# Substitutions in a nanobody designed against a Weissella DUF956 protein

The target is a DUF956 family protein from Weissella: MAQETKQPELKAPANALLSPVNIQPGYLFYGTKGIEFRSNKGGYIIVPWEQVEYVSLEIILNVYYRGIIIKIKPNQKVSAGQPDMSGRTLEFVGGKPKRALPILQEHLAPDQIRHRLGVFARRKAKKS

The starting binder is a nanobody (VHH) of 112 residues: EVQLVESGGGLVQAGGSLRLSCVASGIGANVNDMAWYRQPPGNERDWVATILGDDIYYADSVKGRFTVSRDNAKNTLYLQMNSLEPEDTATYYCWDLVQRIWGQGTLVTVSS

Co-folded model of the target and the binder:
């Protein structure tokens, strides 16, 4: 089905942590065909849903989602003009993961959606 | 390289108010996604508040008394602390959620 995908279900500010020295502010777009990151400087990364191995959401202190991690399946075909992202792990701070969760659930199997607890959540839970 | 410098700490009487600042500097510095933590003397660091884009979260112990804000033009994060209590005595740190770096801290002492 050739559904128009220029209108994402969710647009959210995010920082892509591409390397320790390459952090790109921009936006995550969650759409019917996949997840797209667009850098404020003009670069972009497109991850179709079928290329997602899993998504991991980081929960801090059982209170808020810090961000989203996208693991890309190995040996994926690379579209012309796109970098080869096969097997890579993309880390984003922001991206409104709580709002994104129902969209992720519509496109990914339950075992493809993971949650990770932050270290400081354990310290807070020990108070009592 | 990003650096965080807290300021505004000091001695204050219980019931008083104080405003802390955290200035971010260096290439790529911003205060969009930040947290405040505090370390009481002889204790571990405790989470105080987080600002993540437009969303702001507070620890139960400070809700209604503390307010986080920012001034993007100055790359500065603020913590307004009202109705201070002796148990608020601590070294206060800002934390950059993206760069994962701490500031040096600013000491707040609340006397009874």
């Amino acid at each position: 089905m050739a559904q128009e995908t220029k209108q994402p279900e969710l647009k959210a500010p995010a920082n892509a942590l591409l390397s320790p020295v390459n952090i790109q502010p921009g936006y995550l777009f969650y759409g019917t065909k996949g997840i797209e990151f667009r850098s404020n400087k003009g670069g972009y990364i497109i991850v179709p849903w079928e290329q997602v191995e899993y998504v991991s959401l980081e929960i801090i202190l059982n209170v808020y989602y810090r961000g989203i991690i996208i693991k890309i399946k190995p040996n994926q075909k690379v579209s012309a003009g796109q970098p080869d992202m096969s097997g890579r792990t993309l880390e984003f701070v922001g991206g409104k993961p709580k709002r994104a969760l129902p969209i992720l659930q519509e496109h990914l199997a339950p075992d493809q959606i993971r949650h990770r607890l932050g270290v400081f959540a354990r310290r807070k839970a020990k108070k009592s | 390289e990003v650096q965080l410098v807290e300021s505004g700490g000091g001695l204050v009487q219980a019931g008083g108010s104080l405003r802390l600042s955290c200035v971010a500097s260096g290439i790529g510095a911003n205060v969009n996604d930040m947290a405040w933590y505090r370390q009481p003397p002889g204790n571990e660091r405790d989470w105080v508040a987080t600002i993540l884009g437009d969303d702001i979260y507070y620890a139960d112990s400070v809700k209604g008394r503390f307010t986080v804000s920012r001034d993007n033009a100055k790359n500065t994060l603020y913590l307004q602390m009202n109705s201070l209590e002796p148990e608020d005595t601590a070294t206060y740190y800002c934390w950059d959620l993206v760069q994962r770096i701490w500031g040096q801290g600013t000491l707040v002492t609340v006397s009874s």

The target site spans strands, loops and helices. It offers nonpolar and aromatic side chains, including Pro13, Ile23, Val63, Tyr64, Val93 and Phe120, alongside the charged Glu58, Arg66, Lys96 and Arg99. Numbering is sequential along each chain and follows no antibody scheme.

All structures and effects described here come from structure prediction, with nothing measured in the laboratory.

## Asp33→Phe

This variant replaces a small acidic side chain in CDR1 with an aromatic ring. The starting design cannot be placed reliably on the target, so Asp33 has no assignable contacts.

The substitution is predicted to be beneficial, and the variant becomes the current lead. Phe33 rests against target Pro13. Aromatic faces pair well with proline rings, whereas burying a carboxylate on such a surface would probably be costly.

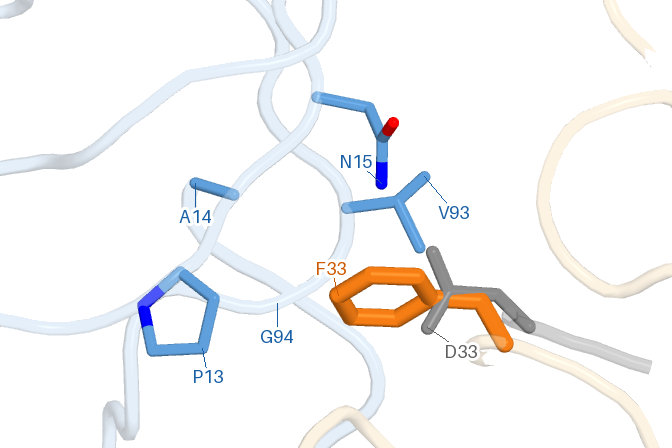
Asp33→Phe beside target Pro13, Val93 and Gly94, with the old side chain in gray, the new one in orange and target residues in blue. Here and below, any dashes link polar atoms that lie close in one sampled model; the text goes by what most predictions agree on, which may be fewer bonds.

## Arg100→Tyr

Tyrosine takes the place of Arg100 in CDR3. The arginine forms a salt bridge with target Glu58, but also lies near the like charge of target Arg66.

The variant comes out far behind in the prediction and is discarded. It has no dependable binding orientation. Losing the salt bridge probably outweighs any relief from repulsion.

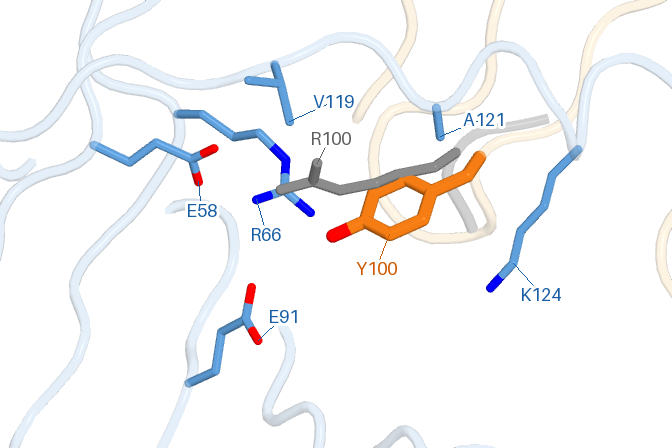
Arg100→Tyr overlaid on the earlier design's pose, near target Glu58, Arg66 and Glu91.

## Gln99→Leu

Gln99 in CDR3 only grazes target Ile23. Leucine exchanges its polar amide for a branched hydrocarbon.

The predicted effect is positive, and Leu99 joins Phe33 in the current lead. Its own contact with target Ile23 remains marginal, so local packing does not explain the gain. Elsewhere, binder Phe33 now meets target Ala14 and binder Leu97 meets target Tyr64, which suggests a small adjustment in how the loops sit.

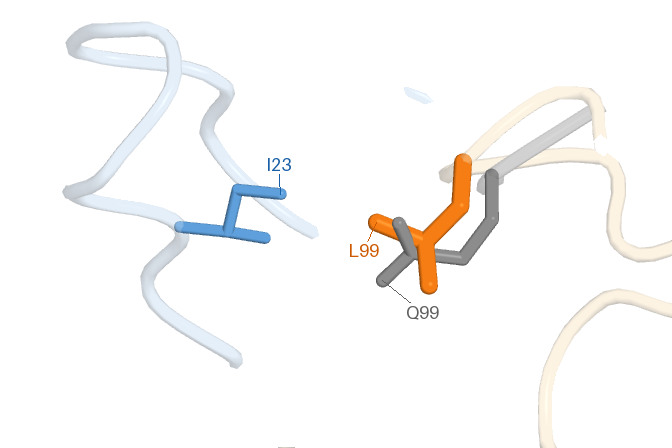
Gln99→Leu next to target Ile23.

## Arg100→Tyr alongside Leu99

The tyrosine substitution recurs, now with leucine as its neighbor. In the current lead, Arg100 pairs with target Glu58 and lies against target Arg66 despite their shared charge.

This variant is predicted to bind much worse and is not kept. Once again no reliable pose emerges, so Leu99 apparently cannot compensate for the missing charge pair.

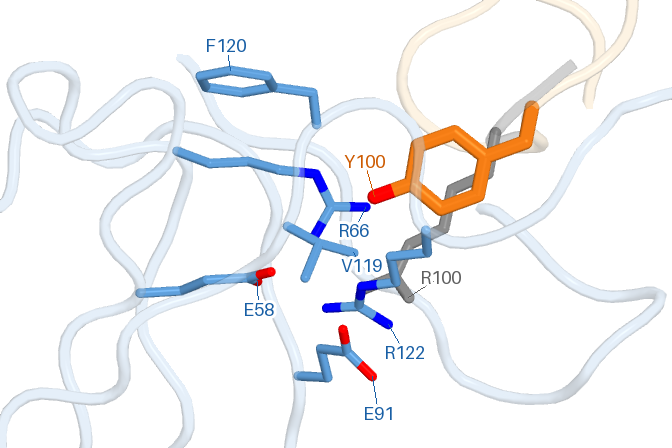
Arg100→Tyr with target Glu58, Arg66, Glu91 and Phe120.

## Gly53→Ser, Val98→Ile and Leu99→Gln

This variant puts serine at position 53 in CDR2, enlarges Val98 to isoleucine and restores glutamine at position 99. Beforehand, Gly53 just brushes target Pro13, and Leu99 does the same to target Ile23. Val98 sits against target Asn15, Leu17, Ile23 and Val93.

The combination comes out ahead in the prediction, and all three substitutions pass into the current lead. Ser53 now packs against target Pro13, and Gln99 against target Ile23. Ile98 loses target Leu17, keeps its other partners and adds a backbone hydrogen bond to target Arg66.

Farther away, binder Tyr37 reaches target Phe120, and binder Asp55 forms a salt bridge with target Arg99. Meanwhile, Phe33 gives up target Ala14 and Val93, and Leu97 leaves target Tyr64. The new contacts plausibly outweigh the lost ones, but no single substitution can be credited.

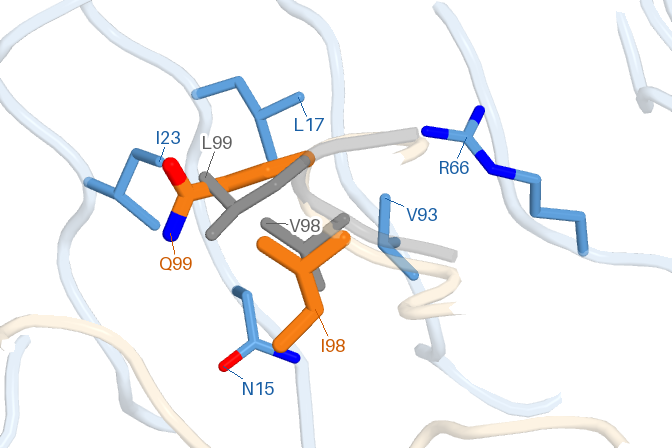
Val98→Ile and Leu99→Gln among target Asn15, Leu17, Ile23, Arg66 and Val93.

## Arg100→His

Histidine is substituted for Arg100, which still pairs with target Glu58 and leans on target Arg66.

The predicted effect is strongly negative, so arginine stays. The nanobody adopts a different pose, with His100 touching target Asp111 and Arg114 and hydrogen bonding to the backbone of target Ile113. Histidine is shorter than arginine and mostly uncharged at neutral pH. Like tyrosine, it probably cannot replace the salt bridge that helps position CDR3.

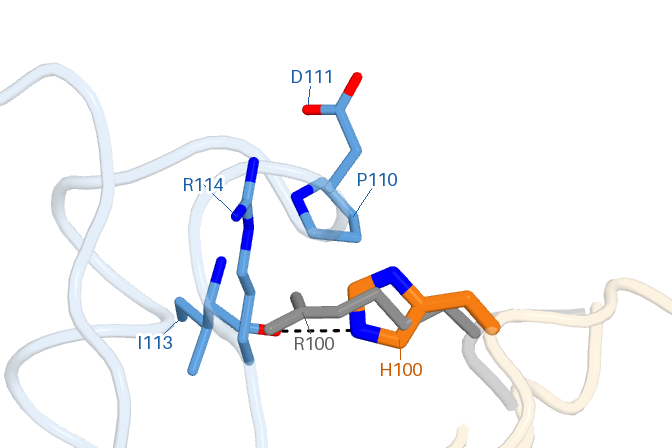
Arg100→His near target Asp111, Ile113 and Arg114, with the earlier binder overlaid on the variant's pose.

## Phe33→Leu

In the current lead, Phe33 covers target Pro13 and Gly94. Leucine offers a hydrophobic side chain of a different shape.

The substitution is predicted to diminish binding sharply and is dropped. Leu33 contacts target Val93 instead, and the bridge between binder Asp55 and target Arg99 disappears. Hydrophobicity alone seems insufficient here, perhaps because a flat ring better fits the surface that proline and glycine present.

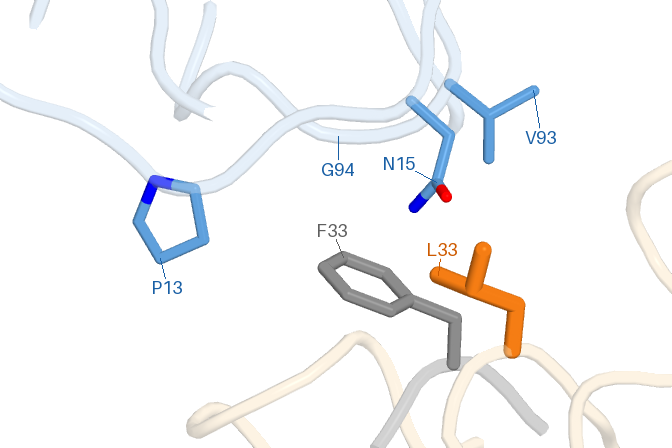
Phe33→Leu beside target Pro13, Asn15, Val93 and Gly94.

## Phe33→Leu, Thr50→Asp and Leu97→Glu

Leucine at position 33 is now combined with two acidic residues. Before the change, Phe33 touches target Pro13 and Gly94, and Thr50 in CDR2 both packs against and hydrogen bonds to target Tyr64. Leu97 makes a backbone hydrogen bond to target Arg66.

The set is predicted to be highly deleterious, leaving the current lead unchanged. No trustworthy placement is found. Because Leu33 alone carries a large penalty, the effects of the two acids cannot be judged.

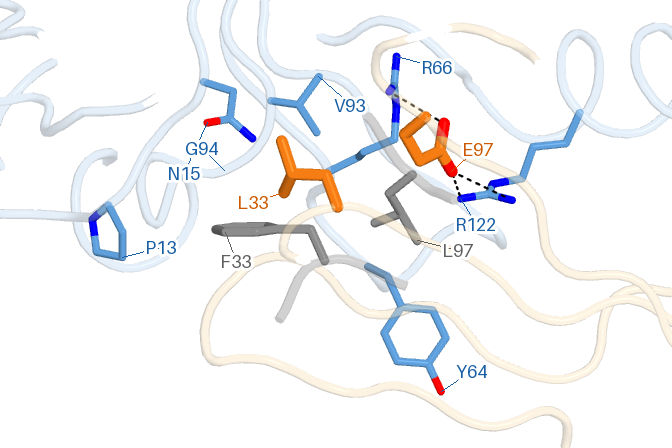
Phe33→Leu and Leu97→Glu with target Pro13, Tyr64, Arg66 and Gly94.

## Asp55→Arg

Asp55 in CDR2 forms a salt bridge with target Arg99. Arginine lengthens this side chain and reverses its charge.

In the prediction the variant comes out far behind, and Asp55 is retained. The complex has no well-defined arrangement. A likely cause is that attraction turns into repulsion in a region where the target already presents the positive Lys96 and Arg99.

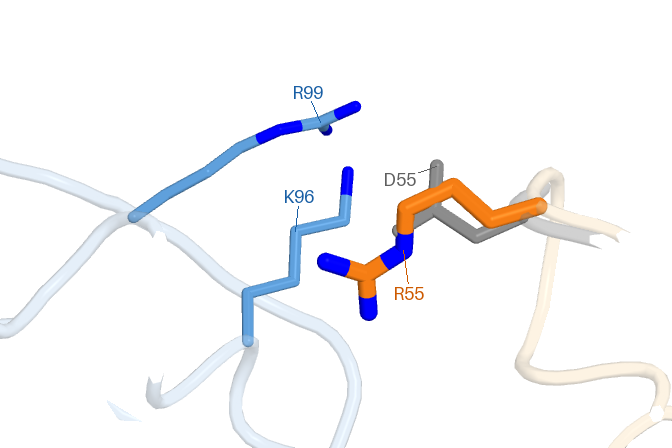
Asp55→Arg overlaid on the earlier design's pose, near target Lys96 and Arg99.

## Ser53→Tyr

Ser53, which lies against target Pro13, is replaced by the much larger tyrosine.

The substitution is predicted to be roughly neutral, and the current lead keeps serine. Tyr53 contacts the same proline, while binder Trp95 loses its contact with target Phe120. The position appears to have room for a ring, but the added bulk finds no new partner.

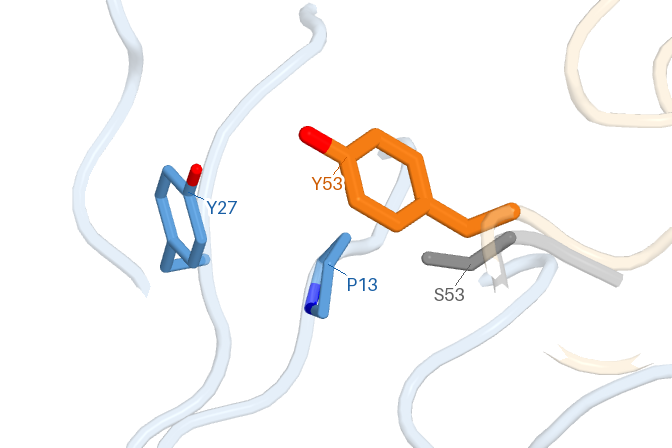
Ser53→Tyr with target Pro13 and Tyr27.

## Ile98→Phe

Phenylalanine replaces Ile98, which nestles among target Asn15, Ile23 and Val93 and forms a backbone hydrogen bond to target Arg66.

The variant is predicted to bind far worse and is set aside. It yields no convincing pose. Since valine and isoleucine both fit here, the patch probably suits a compact, β-branched side chain and lacks space for a rigid ring.

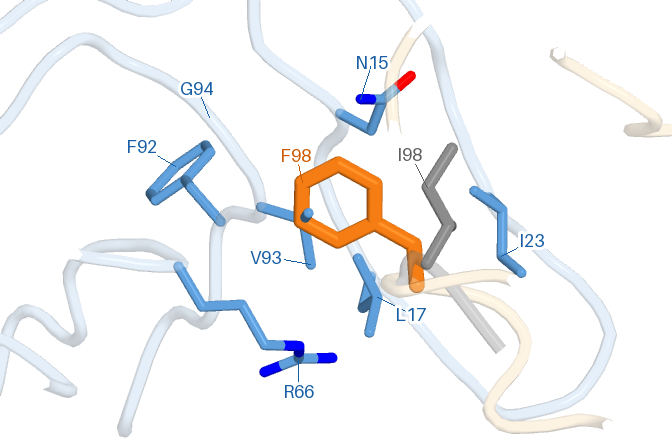
Ile98→Phe overlaid on the earlier design's pose, among target Asn15, Ile23, Arg66 and Val93.

## Tyr57→Ile, Trp95→Tyr and Ile98→Val

Each of these substitutions makes a side chain smaller. Tyr57 in CDR2 lies on target Val63 and Tyr64, and Trp95 in CDR3 on target Phe120. Ile98 engages target Asn15, Ile23, Val93 and Arg66.

Together their predicted effect is negative, and none is carried forward. Ile57 only skims its two partners, Tyr95 has no consistent target contact, and Val98 keeps the packing but lacks the backbone hydrogen bond. Binder Asp55 also parts from target Arg99, and binder Gln99 from target Ile23. The interface seems to loosen in several places, though each substitution's share is unknown.

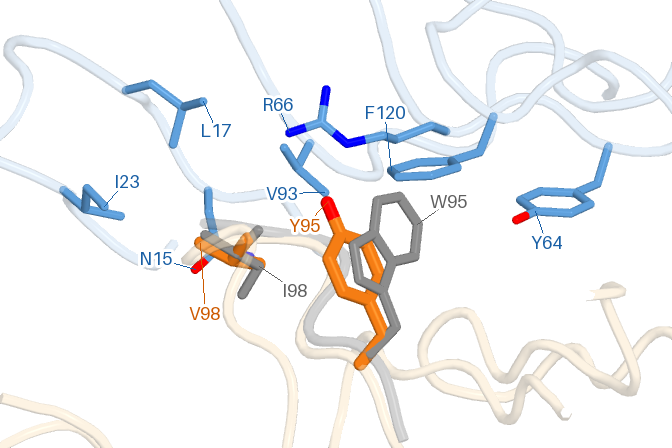
Ile98→Val and Trp95→Tyr with target Ile23, Arg66, Val93 and Phe120.

## Asp54→Glu, Asp55→Ala and Tyr57→Phe

Within CDR2, this variant lengthens one acid, removes another and deletes a hydroxyl. Asp54 pairs with target Lys96 and Asp55 with target Arg99, while Tyr57 rests on target Val63 and Tyr64.

The combination is predicted to diminish binding greatly, so the current lead stands. The nanobody cannot be positioned with confidence. Loss of the Asp55 charge is a plausible cause, consistent with Asp55→Arg, but the other two substitutions may contribute.

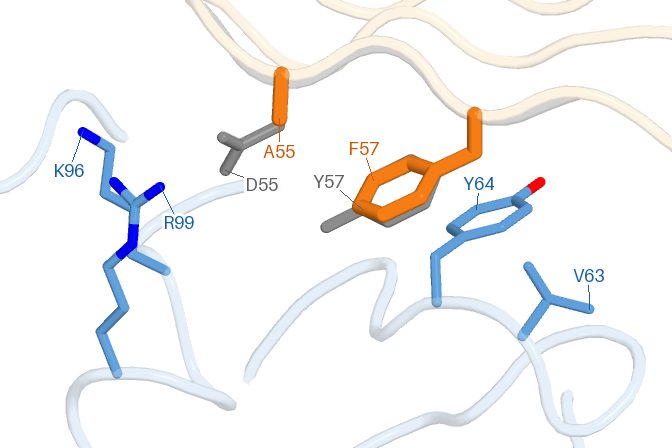
Tyr57→Phe and Asp55→Ala overlaid on the earlier design's pose, near target Val63, Tyr64, Lys96 and Arg99.

## Leu52→Ala, Tyr57→Phe and Leu97→Trp

Here one leucine shrinks, another grows and Tyr57 again becomes phenylalanine. Leu52 in CDR2 contacts target Tyr64, and Tyr57 contacts target Val63 and Tyr64. Leu97 has a backbone hydrogen bond to target Arg66.

The predicted effect is large and negative, and the variant is rejected. It docks differently, with Ala52 on target Tyr65, Phe57 on target Lys98 and Pro102, and Trp97 on target Gln105, Pro110, Ile113 and His115. Thinner packing around target Tyr64 or extra bulk in CDR3 may disfavor the earlier pose. New contacts do not in themselves imply a better interface.

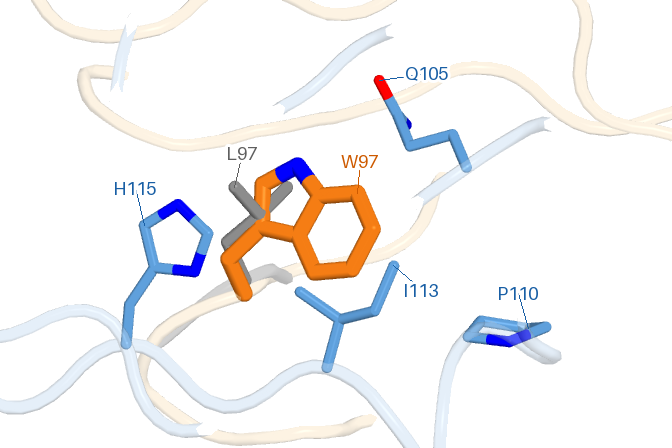
Leu97→Trp near target Gln105, Pro110, Ile113 and His115, with the earlier binder overlaid on the variant's pose.

## Leu52→Phe, Leu97→Ile and Ile98→Tyr

This variant introduces two rings and moves the branch point of side chain 97. In the current lead, Leu52 touches target Tyr64, and Leu97 and Ile98 both make backbone hydrogen bonds to target Arg66. Ile98 also lies against target Asn15, Ile23 and Val93.

It comes out far behind in the prediction and is not adopted. Without a credible pose, there are no new contacts to interpret. Crowding by Tyr98 would agree with the result for Ile98→Phe, although this variant does not isolate it.

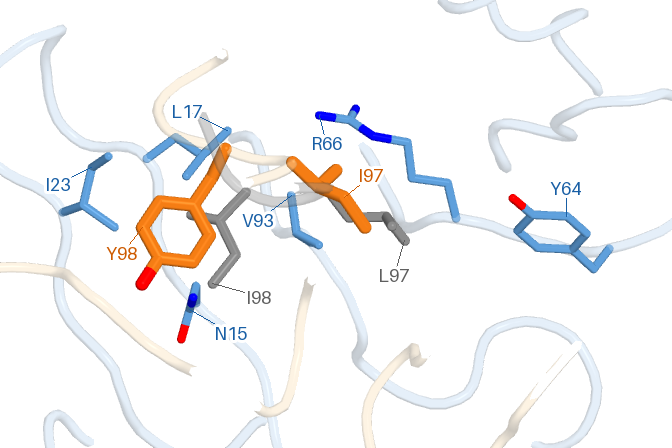
Ile98→Tyr and Leu97→Ile among target Asn15, Ile23, Tyr64, Arg66 and Val93.

## Phe33→Ile

The β-branched isoleucine replaces the Phe33 ring that lies over target Pro13 and Gly94.

The substitution is predicted to be strongly deleterious, and phenylalanine remains. Ile33 makes only glancing contact with target Asn15 and Val93. Binder Leu97 regains target Tyr64, but Asp55 loses its bridge to target Arg99. Leucine at position 33 breaks the same bridge, suggesting that the ring also helps seat CDR2.

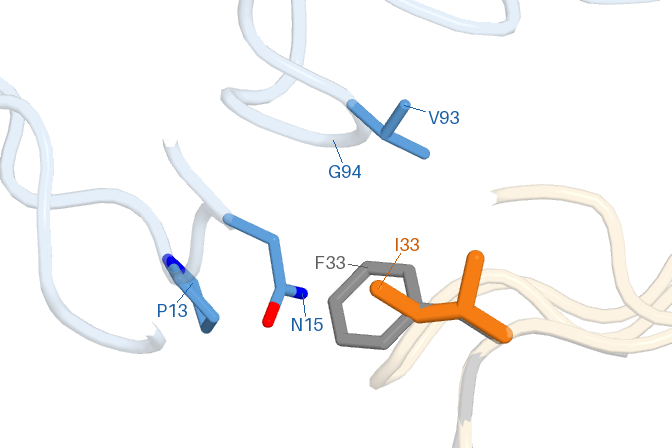
Phe33→Ile beside target Pro13, Asn15, Val93 and Gly94.

## The resulting design and the target's preferences

The best design overall carries Asp33→Phe, Gly53→Ser and Val98→Ile: EVQLVESGGGLVQAGGSLRLSCVASGIGANVNFMAWYRQPPGNERDWVATILSDDIYYADSVKGRFTVSRDNAKNTLYLQMNSLEPEDTATYYCWDLIQRIWGQGTLVTVSS

It is predicted to bind far better than the starting nanobody, although confidence in its modelled interface is only moderate.

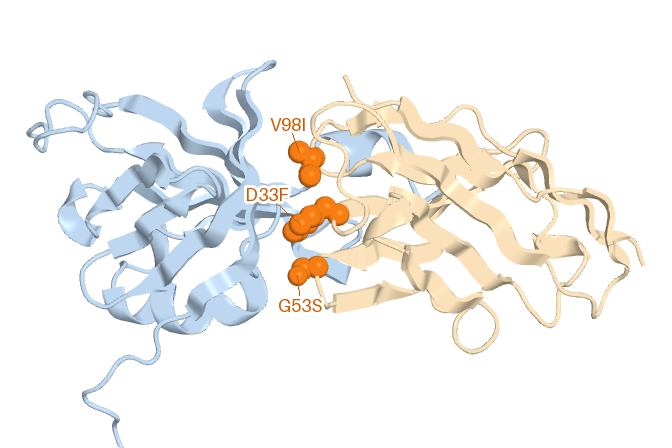
The whole final complex, with the target in pale blue, the binder in pale orange and side chains that differ from the start as orange spheres.

The predictions favor hydrophobic side chains of particular shapes. Binder position 33 suits an aromatic ring over target Pro13 and Gly94. Position 98 suits a compact branched residue such as isoleucine against target Asn15, Ile23 and Val93, with backbone hydrogen bonds from positions 97 and 98 to target Arg66. Position 53 is more permissive, accepting serine or tyrosine.

They also favor complementary charges, with binder Arg100 facing target Glu58 and binder Asp55 facing target Arg99.

Other modelled contacts are not tested individually. Binder Asp54 pairs with target Lys96, and binder Trp47, Thr50, Leu52 and Tyr57 surround target Tyr64. The binder's aromatic Tyr37, Trp95 and Trp102 gather around target Phe120.

The predictions argue most clearly against leucine or isoleucine at binder position 33, a bulky ring at 98, a positive charge at 55, and tyrosine or histidine in place of Arg100.